The target was an NmrA-like family protein from Kriegella aquimaris, and the sequence used may cover a single domain of it.

Target sequence: MENYSRSKDTPTTYVHAAFHFENFLSFFPPMKLEDGTYGFGFPQGNTPLAALAIADLGGIVNAIFSNPSVYIGKLKGAVAEDLEPAKYAEIITRVLGKTIHYNHISREFFASLGFPGAEDLATQFTCNRLHILERKADLKSSHEMYPEIKGFEQWLTENKAAFAPFFQEQLTSKV

The site combined a target strand running from T12 to A17 with a hydrophobic helical surface formed by I54, L57, V61, I64 and F65. Near one end of the strand, F19 and N23 made a further patch with L121, Q124 and F125.

The binder was a 64-residue minibinder with this starting sequence: QRRIPFLGFNFTLKVSILPDGRRRLRIETPDGSVEVDLSNAPAGTVVLVDADGREYRIRFRPRQ

Predicted complex (target, then binder):
């Protein structure tokens, strides 16, 4: 990655957006397993997964524009929730009323799945595990900057109806 | 509205105030980037679109 110089003095704040809750509706929906339960899998192990609702990024950006002298020259992680993947699955299970498991799969296996972007997504999980260094501070400050930011359970409750198609019988044939 | 093809979830927003007071947002993803001027829009929206055509809206309020 090129190390960009700020010698031109454009007042800039850098915001890292991590995993977003909406991925549970798109890239990683609950899939029915052979035993009748549901699951999702990706190469995160038991490492906390820093996440937010992507729609809440607007509130973070608005907070920066409201207080530019506070944020100029800073790198800010946008994080509403930072839970182990199994904890996300527990929340999904409780809110949706279906048993959902998180399954770790290796980075190598995930990258080898052959769909467009598999290697890039594998790298993004590595980044979420290893390269979000100020996670506790970012979690706290994200909630301070934008008090309306949604935690995962709140977001999930508000989006519960969007998950309904994943629990219909015709989805059980996808392995 | 600006549309960016989107595959993945890590991206960087560069939030800048230009010398003339304009508010600039640059969104960088693995699949592309866009710059948006947020100074004068009643509500700015950037739409990320994944490989399946799903839309994810980032909404910004104008500042008074």
């Amino acid at each position: 990655m090129e190390n960009y110089s700020r010698s031109k003095d454009t007042p800039t704040t850098y915001v890292h957006a991590a995993f977003h809750f909406e991925n549970f509706l798109s890239f990683f929906p609950p899939m029915k397993l052979e035993d009748g339960t549901y699951g999702f899998g990706f190469p995160q192990g038991n490492t906390p997964l820093a996440a937010l609702a992507i729609a809440d990024l607007g509130g973070i950006v608005n907070a920066i524009f409201s207080n530019p002298s506070v944020y100029i020259g800073k790198l800010k992680g946008a994080v509403a929730e930072d839970l182990e993947p199994a904890k996300y699955a527990e929340i999904i299970t409780r809110v949706l009323g279906k048993t959902i498991h998180y399954n770790h799969i290796s980075r190598e296996f995930f990258a080898s799945l052959g769909f467009p972007g598999a290697e890039d997504l594998a790298t993004q999980f590595t980044c979420n595990r290893l390269h979000i260094l100020e996670r506790k501070a970012d979690l706290k400050s994200s909630h301070e900057m934008y008090p309306e930011i949604k935690g995962f359970e709140q977001w999930l409750t508000e989006n519960k109806a969007a998950f309904a198609p994943f629990f219909q019988e015709q989805l059980t044939s996808k392995v | 509205q600006r549309r960016i093809p989107f595959l993945g979830f890590n991206f960087t927003l560069k939030v800048s105030i230009l010398p003339d007071g304009r508010r600039r947002l640059r969104i960088e993803t693995p699949d592309g980037s866009v710059e948006v001027d947020l100074s004068n829009a009643p509500a700015g929206t950037v739409v990320l679109v994944d490989a399946d055509g799903r839309e994810y809206r980032i909404r910004f309020r104008p500042r008074q």

Its first strand paired with the target strand through backbone hydrogen bonds, and the preceding loop reached the patch around target F19. All structures were generated by a model, and the effects on binding were predicted from those interfaces rather than measured. Each design was made from the best design so far and compared with it. Substituted positions always refer to the binder.

## Design 1: position 15

V to Q at position 15 was strongly disfavored by the calculation. The valine had sat in the first strand, its backbone paired with target T13 and its side chain against target V61, I64 and F65. With glutamine, the binder could not be placed reliably. A polar amide was probably a poor match for that hydrophobic surface, and valine stayed.

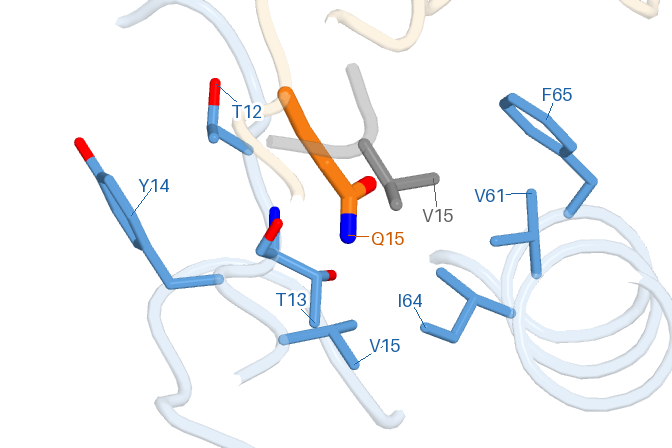
V to Q at position 15, overlaid on the earlier pose, with the old side chain gray, the new one orange and target residues, including T13, V61, I64 and F65, blue. Here and below, any dashes link polar atoms that lie close in one sampled model; the text goes by what most predictions agree on, which may be fewer bonds.

## Design 2: position 30

P to R at position 30 gave a predicted gain and was carried forward. The loop proline had only grazed target D120 and Q124, and the arginine made similarly light contact with target P116, G117 and D120. A positive charge near the acidic D120 may have helped, as may a more flexible loop.

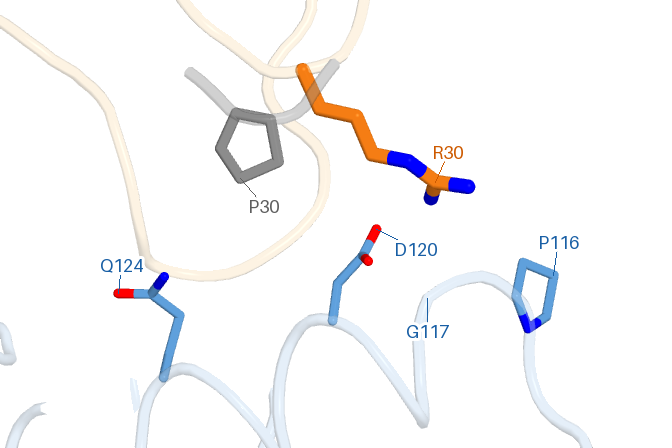
P to R at position 30, with target P116, G117, D120 and Q124.

## Design 3: positions 13 and 54

Combining L to G at position 13 with R to E at position 54 produced a large predicted loss, and neither was kept. Binder L13 had paired with the backbone of target V15 and rested against both it and L57, while binder R54, in the fifth strand, had touched target L25. The binder shifted pose, and neither new residue held a consistent contact. Glycine removes a hydrophobic side chain and tends to weaken strands, but its effect could not be separated from the charge reversal.

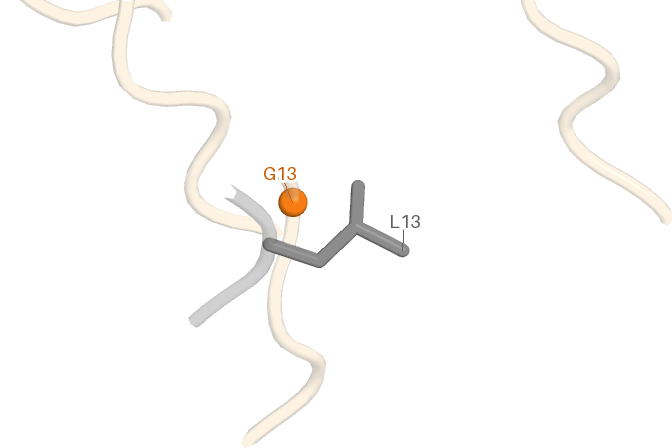
L to G at position 13, with the old binder overlaid on the new pose and no target residue near enough to draw.

## Design 4: positions 6 and 9

The calculation favored F to Q at position 6 together with F to M at position 9, and both entered the best design so far. In the binder loop, F6 had only brushed target H20, and Q6 had no regular partner in this model. M9 retained the contacts with target F19, L121, Q124 and F125 and added F27 and F28, while its backbone hydrogen bond moved from target H20 to N23. Elsewhere, binder R57 gained a backbone hydrogen bond with target A55. Flexible methionine may have fitted the patch better than a rigid ring, though neither substitution was tested alone.

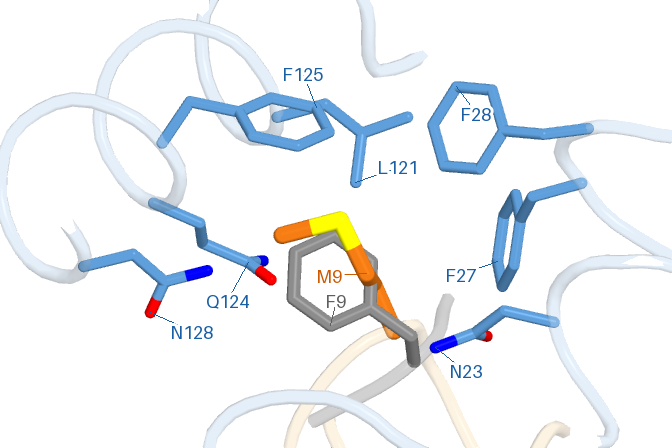
F to M at position 9, with target N23, F27, F28, L121, Q124 and F125.

## Design 5: position 52

D to F at position 52 was disfavored and was not retained. Neither residue at this loop position engaged the target consistently, so the contacts did not explain the result.

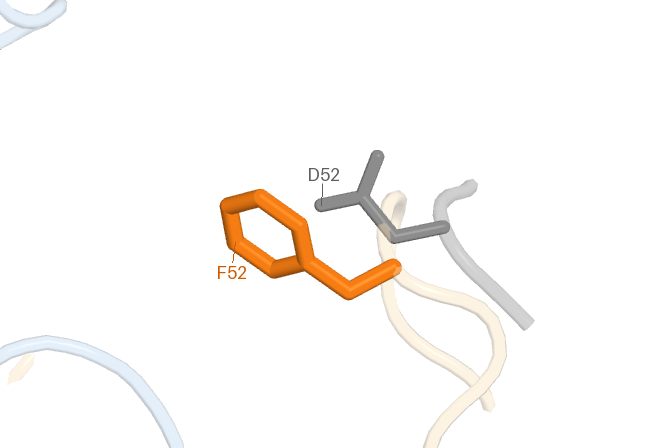
D to F at position 52, with no target residue within drawing range.

## Design 6: positions 15 and 58

V to Y at position 15 and I to N at position 58 brought a large predicted loss, and both were dropped. Binder V15 had lain against target V61, I64 and F65, and binder I58 against target L57. The binder adopted another pose in which neither position kept a stable contact. Tyrosine may have been too bulky, or asparagine too polar, for this surface.

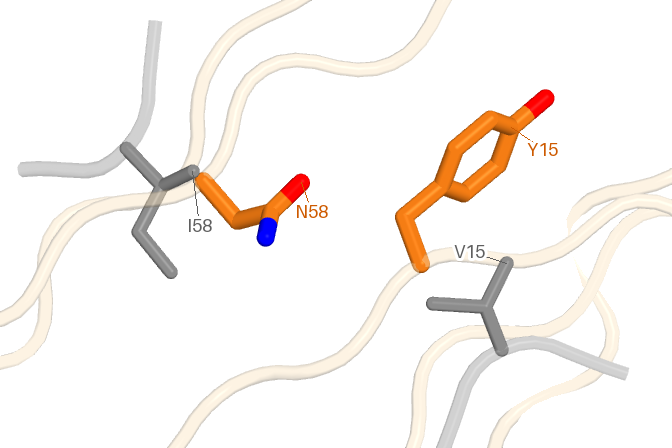
V to Y at position 15 and I to N at position 58, with the old binder overlaid on the new pose and no target residue nearby.

## Design 7: position 58

I to V at position 58, in the fifth strand, led to a predicted loss, so isoleucine remained. The shorter side chain touched target I54 in place of L57. Binder R61 picked up target N62, but binder R57 and R59 lost their backbone hydrogen bonds with target A55. Isoleucine's extra carbon may have helped seat this strand against the helix.

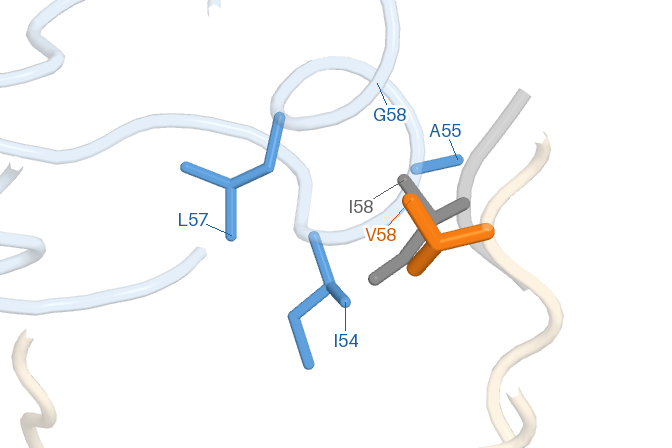
I to V at position 58, with target I54, A55, L57 and G58.

## Design 8: positions 10 and 15

N to G at position 10 with V to L at position 15 was favored by the calculation, and both were carried forward. Glycine gave up the loop asparagine's hydrogen bond to target Q124 and only skimmed the surface. Leucine preserved the valine's contacts and also packed against target T13 and V15. Binder R23 gained a hydrogen bond to the backbone of target F65, while binder S16 lost one to target T12. Fuller hydrophobic packing was a plausible reason for the gain, but glycine's backbone freedom could also have contributed.

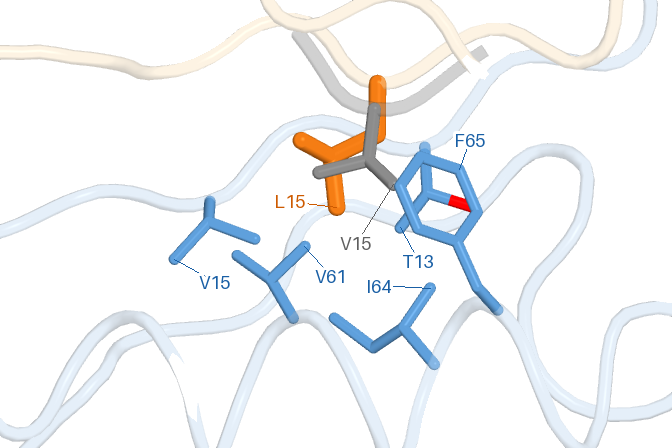
V to L at position 15, with target T13, V15, V61, I64 and F65.

## Design 9: position 11

For F to I at position 11, the predicted loss was large, and phenylalanine stayed. Isoleucine kept the backbone pairing with target A17 and still touched target H20, I54 and L57, but no longer packed against A17. Binder M9 also lost its hydrogen bond to target N23. The broad ring probably filled the space between the target's strand and helix better than a smaller, branched side chain.

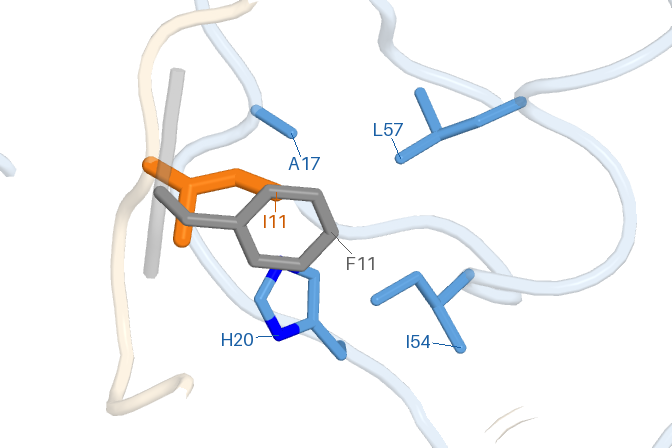
F to I at position 11, with target A17, H20, I54 and L57.

## Design 10: positions 10 and 52

G to N at position 10 plus D to F at position 52 was disfavored and set aside. Asparagine regained contact with target A18 and the hydrogen bond to Q124, and the previously unengaged position 52 reached target S26. These added contacts did not account for a loss. The substitution at 52 had already been disfavored alone, so asparagine could not be singled out.

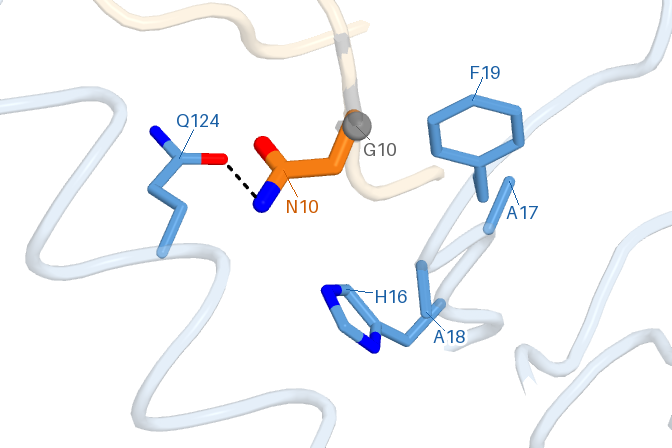
G to N at position 10, with target H16, A17, A18, F19 and Q124.

## Design 11: positions 10 and 45

Pairing G to N at position 10 with T to E at position 45 gave a predicted loss, and neither was adopted. Asparagine again supplied a hydrogen bond to target Q124 that glycine lacked, while position 45, in the fourth strand, stayed out of the interface. Binder R57 and R59 lost their backbone bonds with target A55, and binder L15 lost contact with target V15. Those changes may have outweighed the local gain.

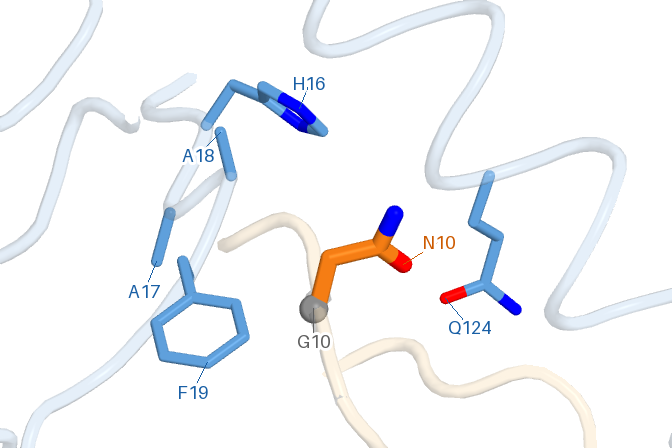
G to N at position 10, beside target H16 through F19 and Q124.

## Design 12: positions 10 and 23

G to N at position 10 and R to Y at position 23 were strongly disfavored as a pair and were discarded. Binder R23, in the second strand, had leaned on target F65 and donated a hydrogen bond to its backbone. The pose changed, leaving both new residues without a lasting contact. Losing the arginine's bond may have contributed, but the cause of the shift was unclear.

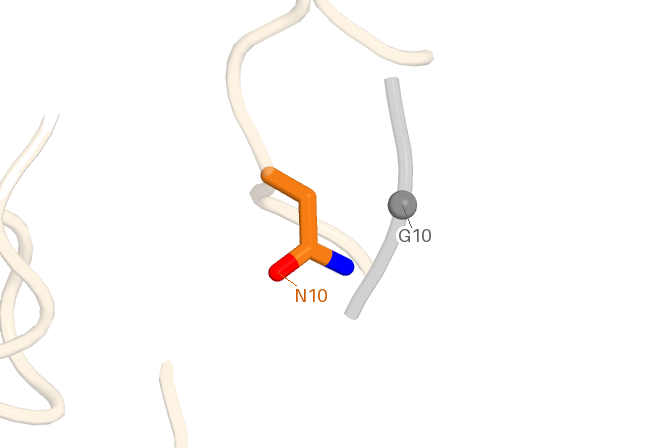
G to N at position 10, with the old binder overlaid on the new pose and no target residue close enough to show.

## Design 13: positions 23 and 51

R to Y at position 23 with A to P at position 51 resulted in a predicted loss, leaving the best design so far unchanged. Tyrosine still rested on target F65 but lacked the hydrogen bond to its backbone. Binder Y56 and F60 also lost contact with target E22 and N62, respectively. Loop position 51 had no regular target partner before or after. Either the missing bond or a loop stiffened by proline could have been responsible.

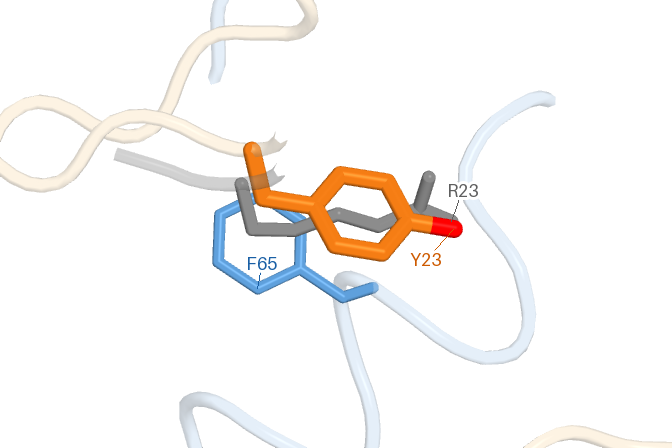
R to Y at position 23, with target F65.

## Design 14: positions 14 and 52

With K to E at position 14 and D to F at position 52, the design was disfavored and was not taken further. The lysine had lain across target T12 and Y14, whereas glutamate found no consistent partner. In an altered pose, binder F52 met target D120, T123 and Q124. Lysine's long, positively charged side chain may have suited the target tyrosine better, although its role was not isolated.

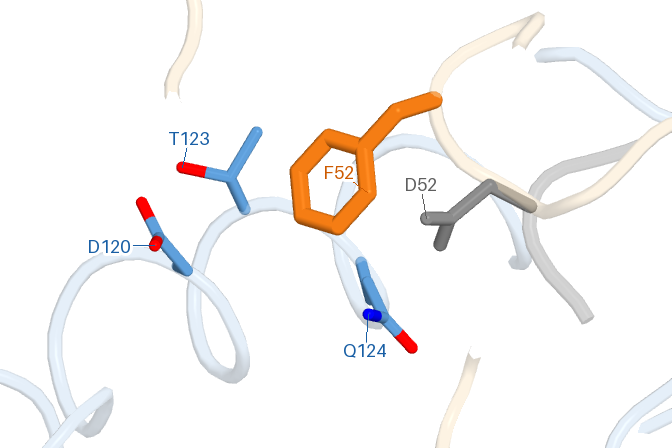
D to F at position 52, with the old binder overlaid on the new pose beside target D120, T123 and Q124.

## Design 15: positions 11 and 52

F to I at position 11 and D to F at position 52 together gave a predicted loss, and neither was kept. Isoleucine held on to target A17, H20 and I54 but no longer reached L57, and binder F52 made new contacts with target S26, F27 and F115. In the binder loop, Q6 and L7 lost their packing against the target. The new contacts apparently did not make up for those given up.

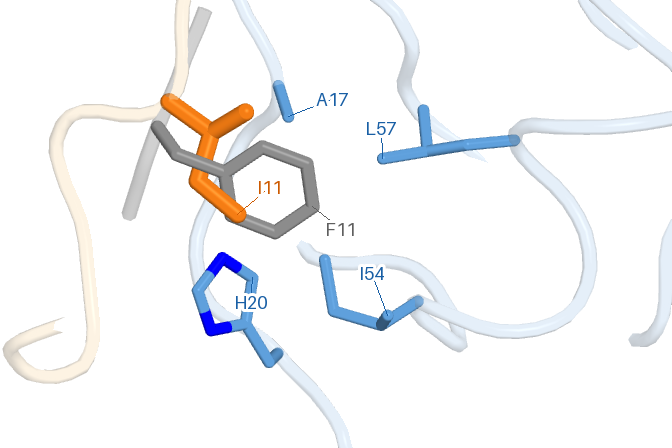
F to I at position 11, beside target A17, H20, I54 and L57.

## Design 16: positions 14 and 23

K to E at position 14 combined with R to Y at position 23 was disfavored by the calculation, so both basic residues stayed. The binder settled differently, and these positions lost their contacts with target T12, Y14 and F65. Removing support on both the target's strand and its helix may have loosened the earlier pose.

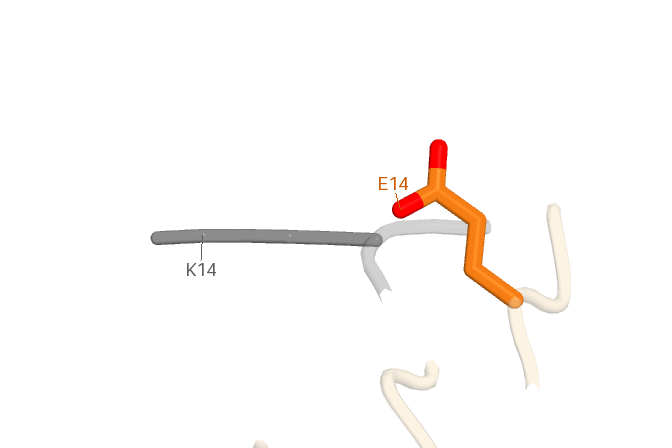
K to E at position 14, with the old binder overlaid on the new pose and no target residue in range.

## Design 17: positions 10 and 38

G to N at position 10 with L to I at position 38 caused a large predicted loss, and the pair was dropped. Unlike glycine, asparagine formed hydrogen bonds with target A18, Q124 and N128. Isoleucine, in the third strand, sat more firmly against target F65 than leucine had. However, binder Q6, L7 and G8 lost their respective contacts with target F27, I54 and H20. A rearranged loop may have been costly, but the contacts did not clearly explain the size of the loss.

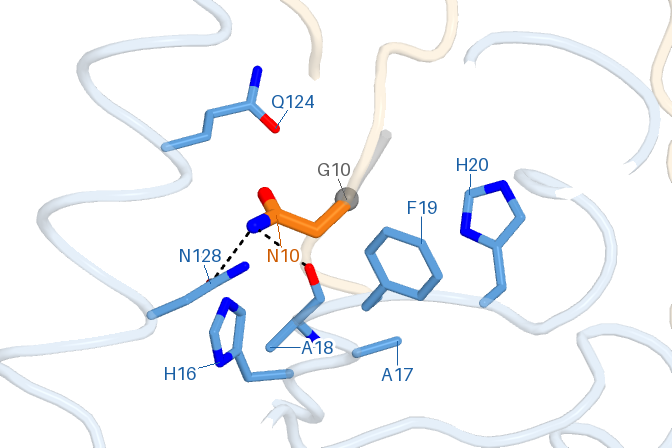
G to N at position 10, with target H16 through H20, Q124 and N128.

## The final design and what the target wanted

Design 8 was the best overall, with a large predicted gain over the start. It carried F to Q at position 6, F to M at position 9, N to G at position 10, V to L at position 15 and P to R at position 30.

Final sequence: QRRIPQLGMGFTLKLSILPDGRRRLRIETRDGSVEVDLSNAPAGTVVLVDADGREYRIRFRPRQ

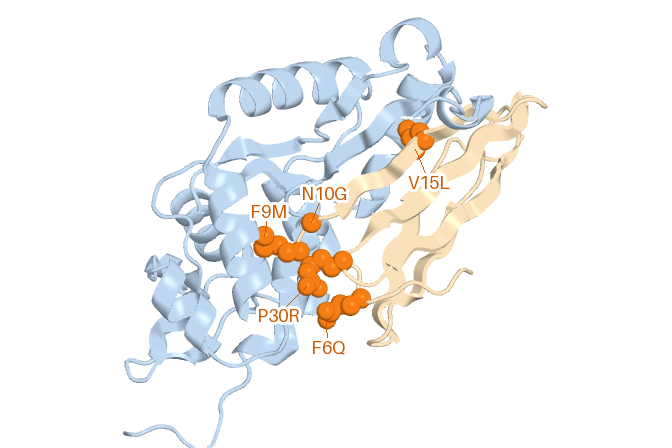
The whole final complex, with the target pale blue, the binder pale orange and the side chains that differ from the start as orange spheres.

The predictions favored a binder whose positions 11, 13, 15 and 17 paired with the target backbone while turning hydrophobic side chains toward the helical surface. The preferred set was an aromatic ring at 11, leucines at 13 and 15, and isoleucine at 58, flanked by backbone bonds to target A55. In the loop, methionine at 9 filled the patch around target F19 and F125, with glycine beside it at 10. The gains at 9, 10 and 15 all came from paired substitutions, so their individual shares remained uncertain.

Around this core, the predictions favored long basic side chains: binder K14 over target Y14, binder R23 at the backbone of target F65, and binder R30, which formed a salt bridge with target D120 in the final model. They argued against glutamine at 15, smaller side chains at 11 or 58, and phenylalanine at 52. Combinations containing glycine at 13, tyrosine at 15 or 23, glutamate at 14 or a restored asparagine at 10 were also disfavored, even when they added hydrogen bonds.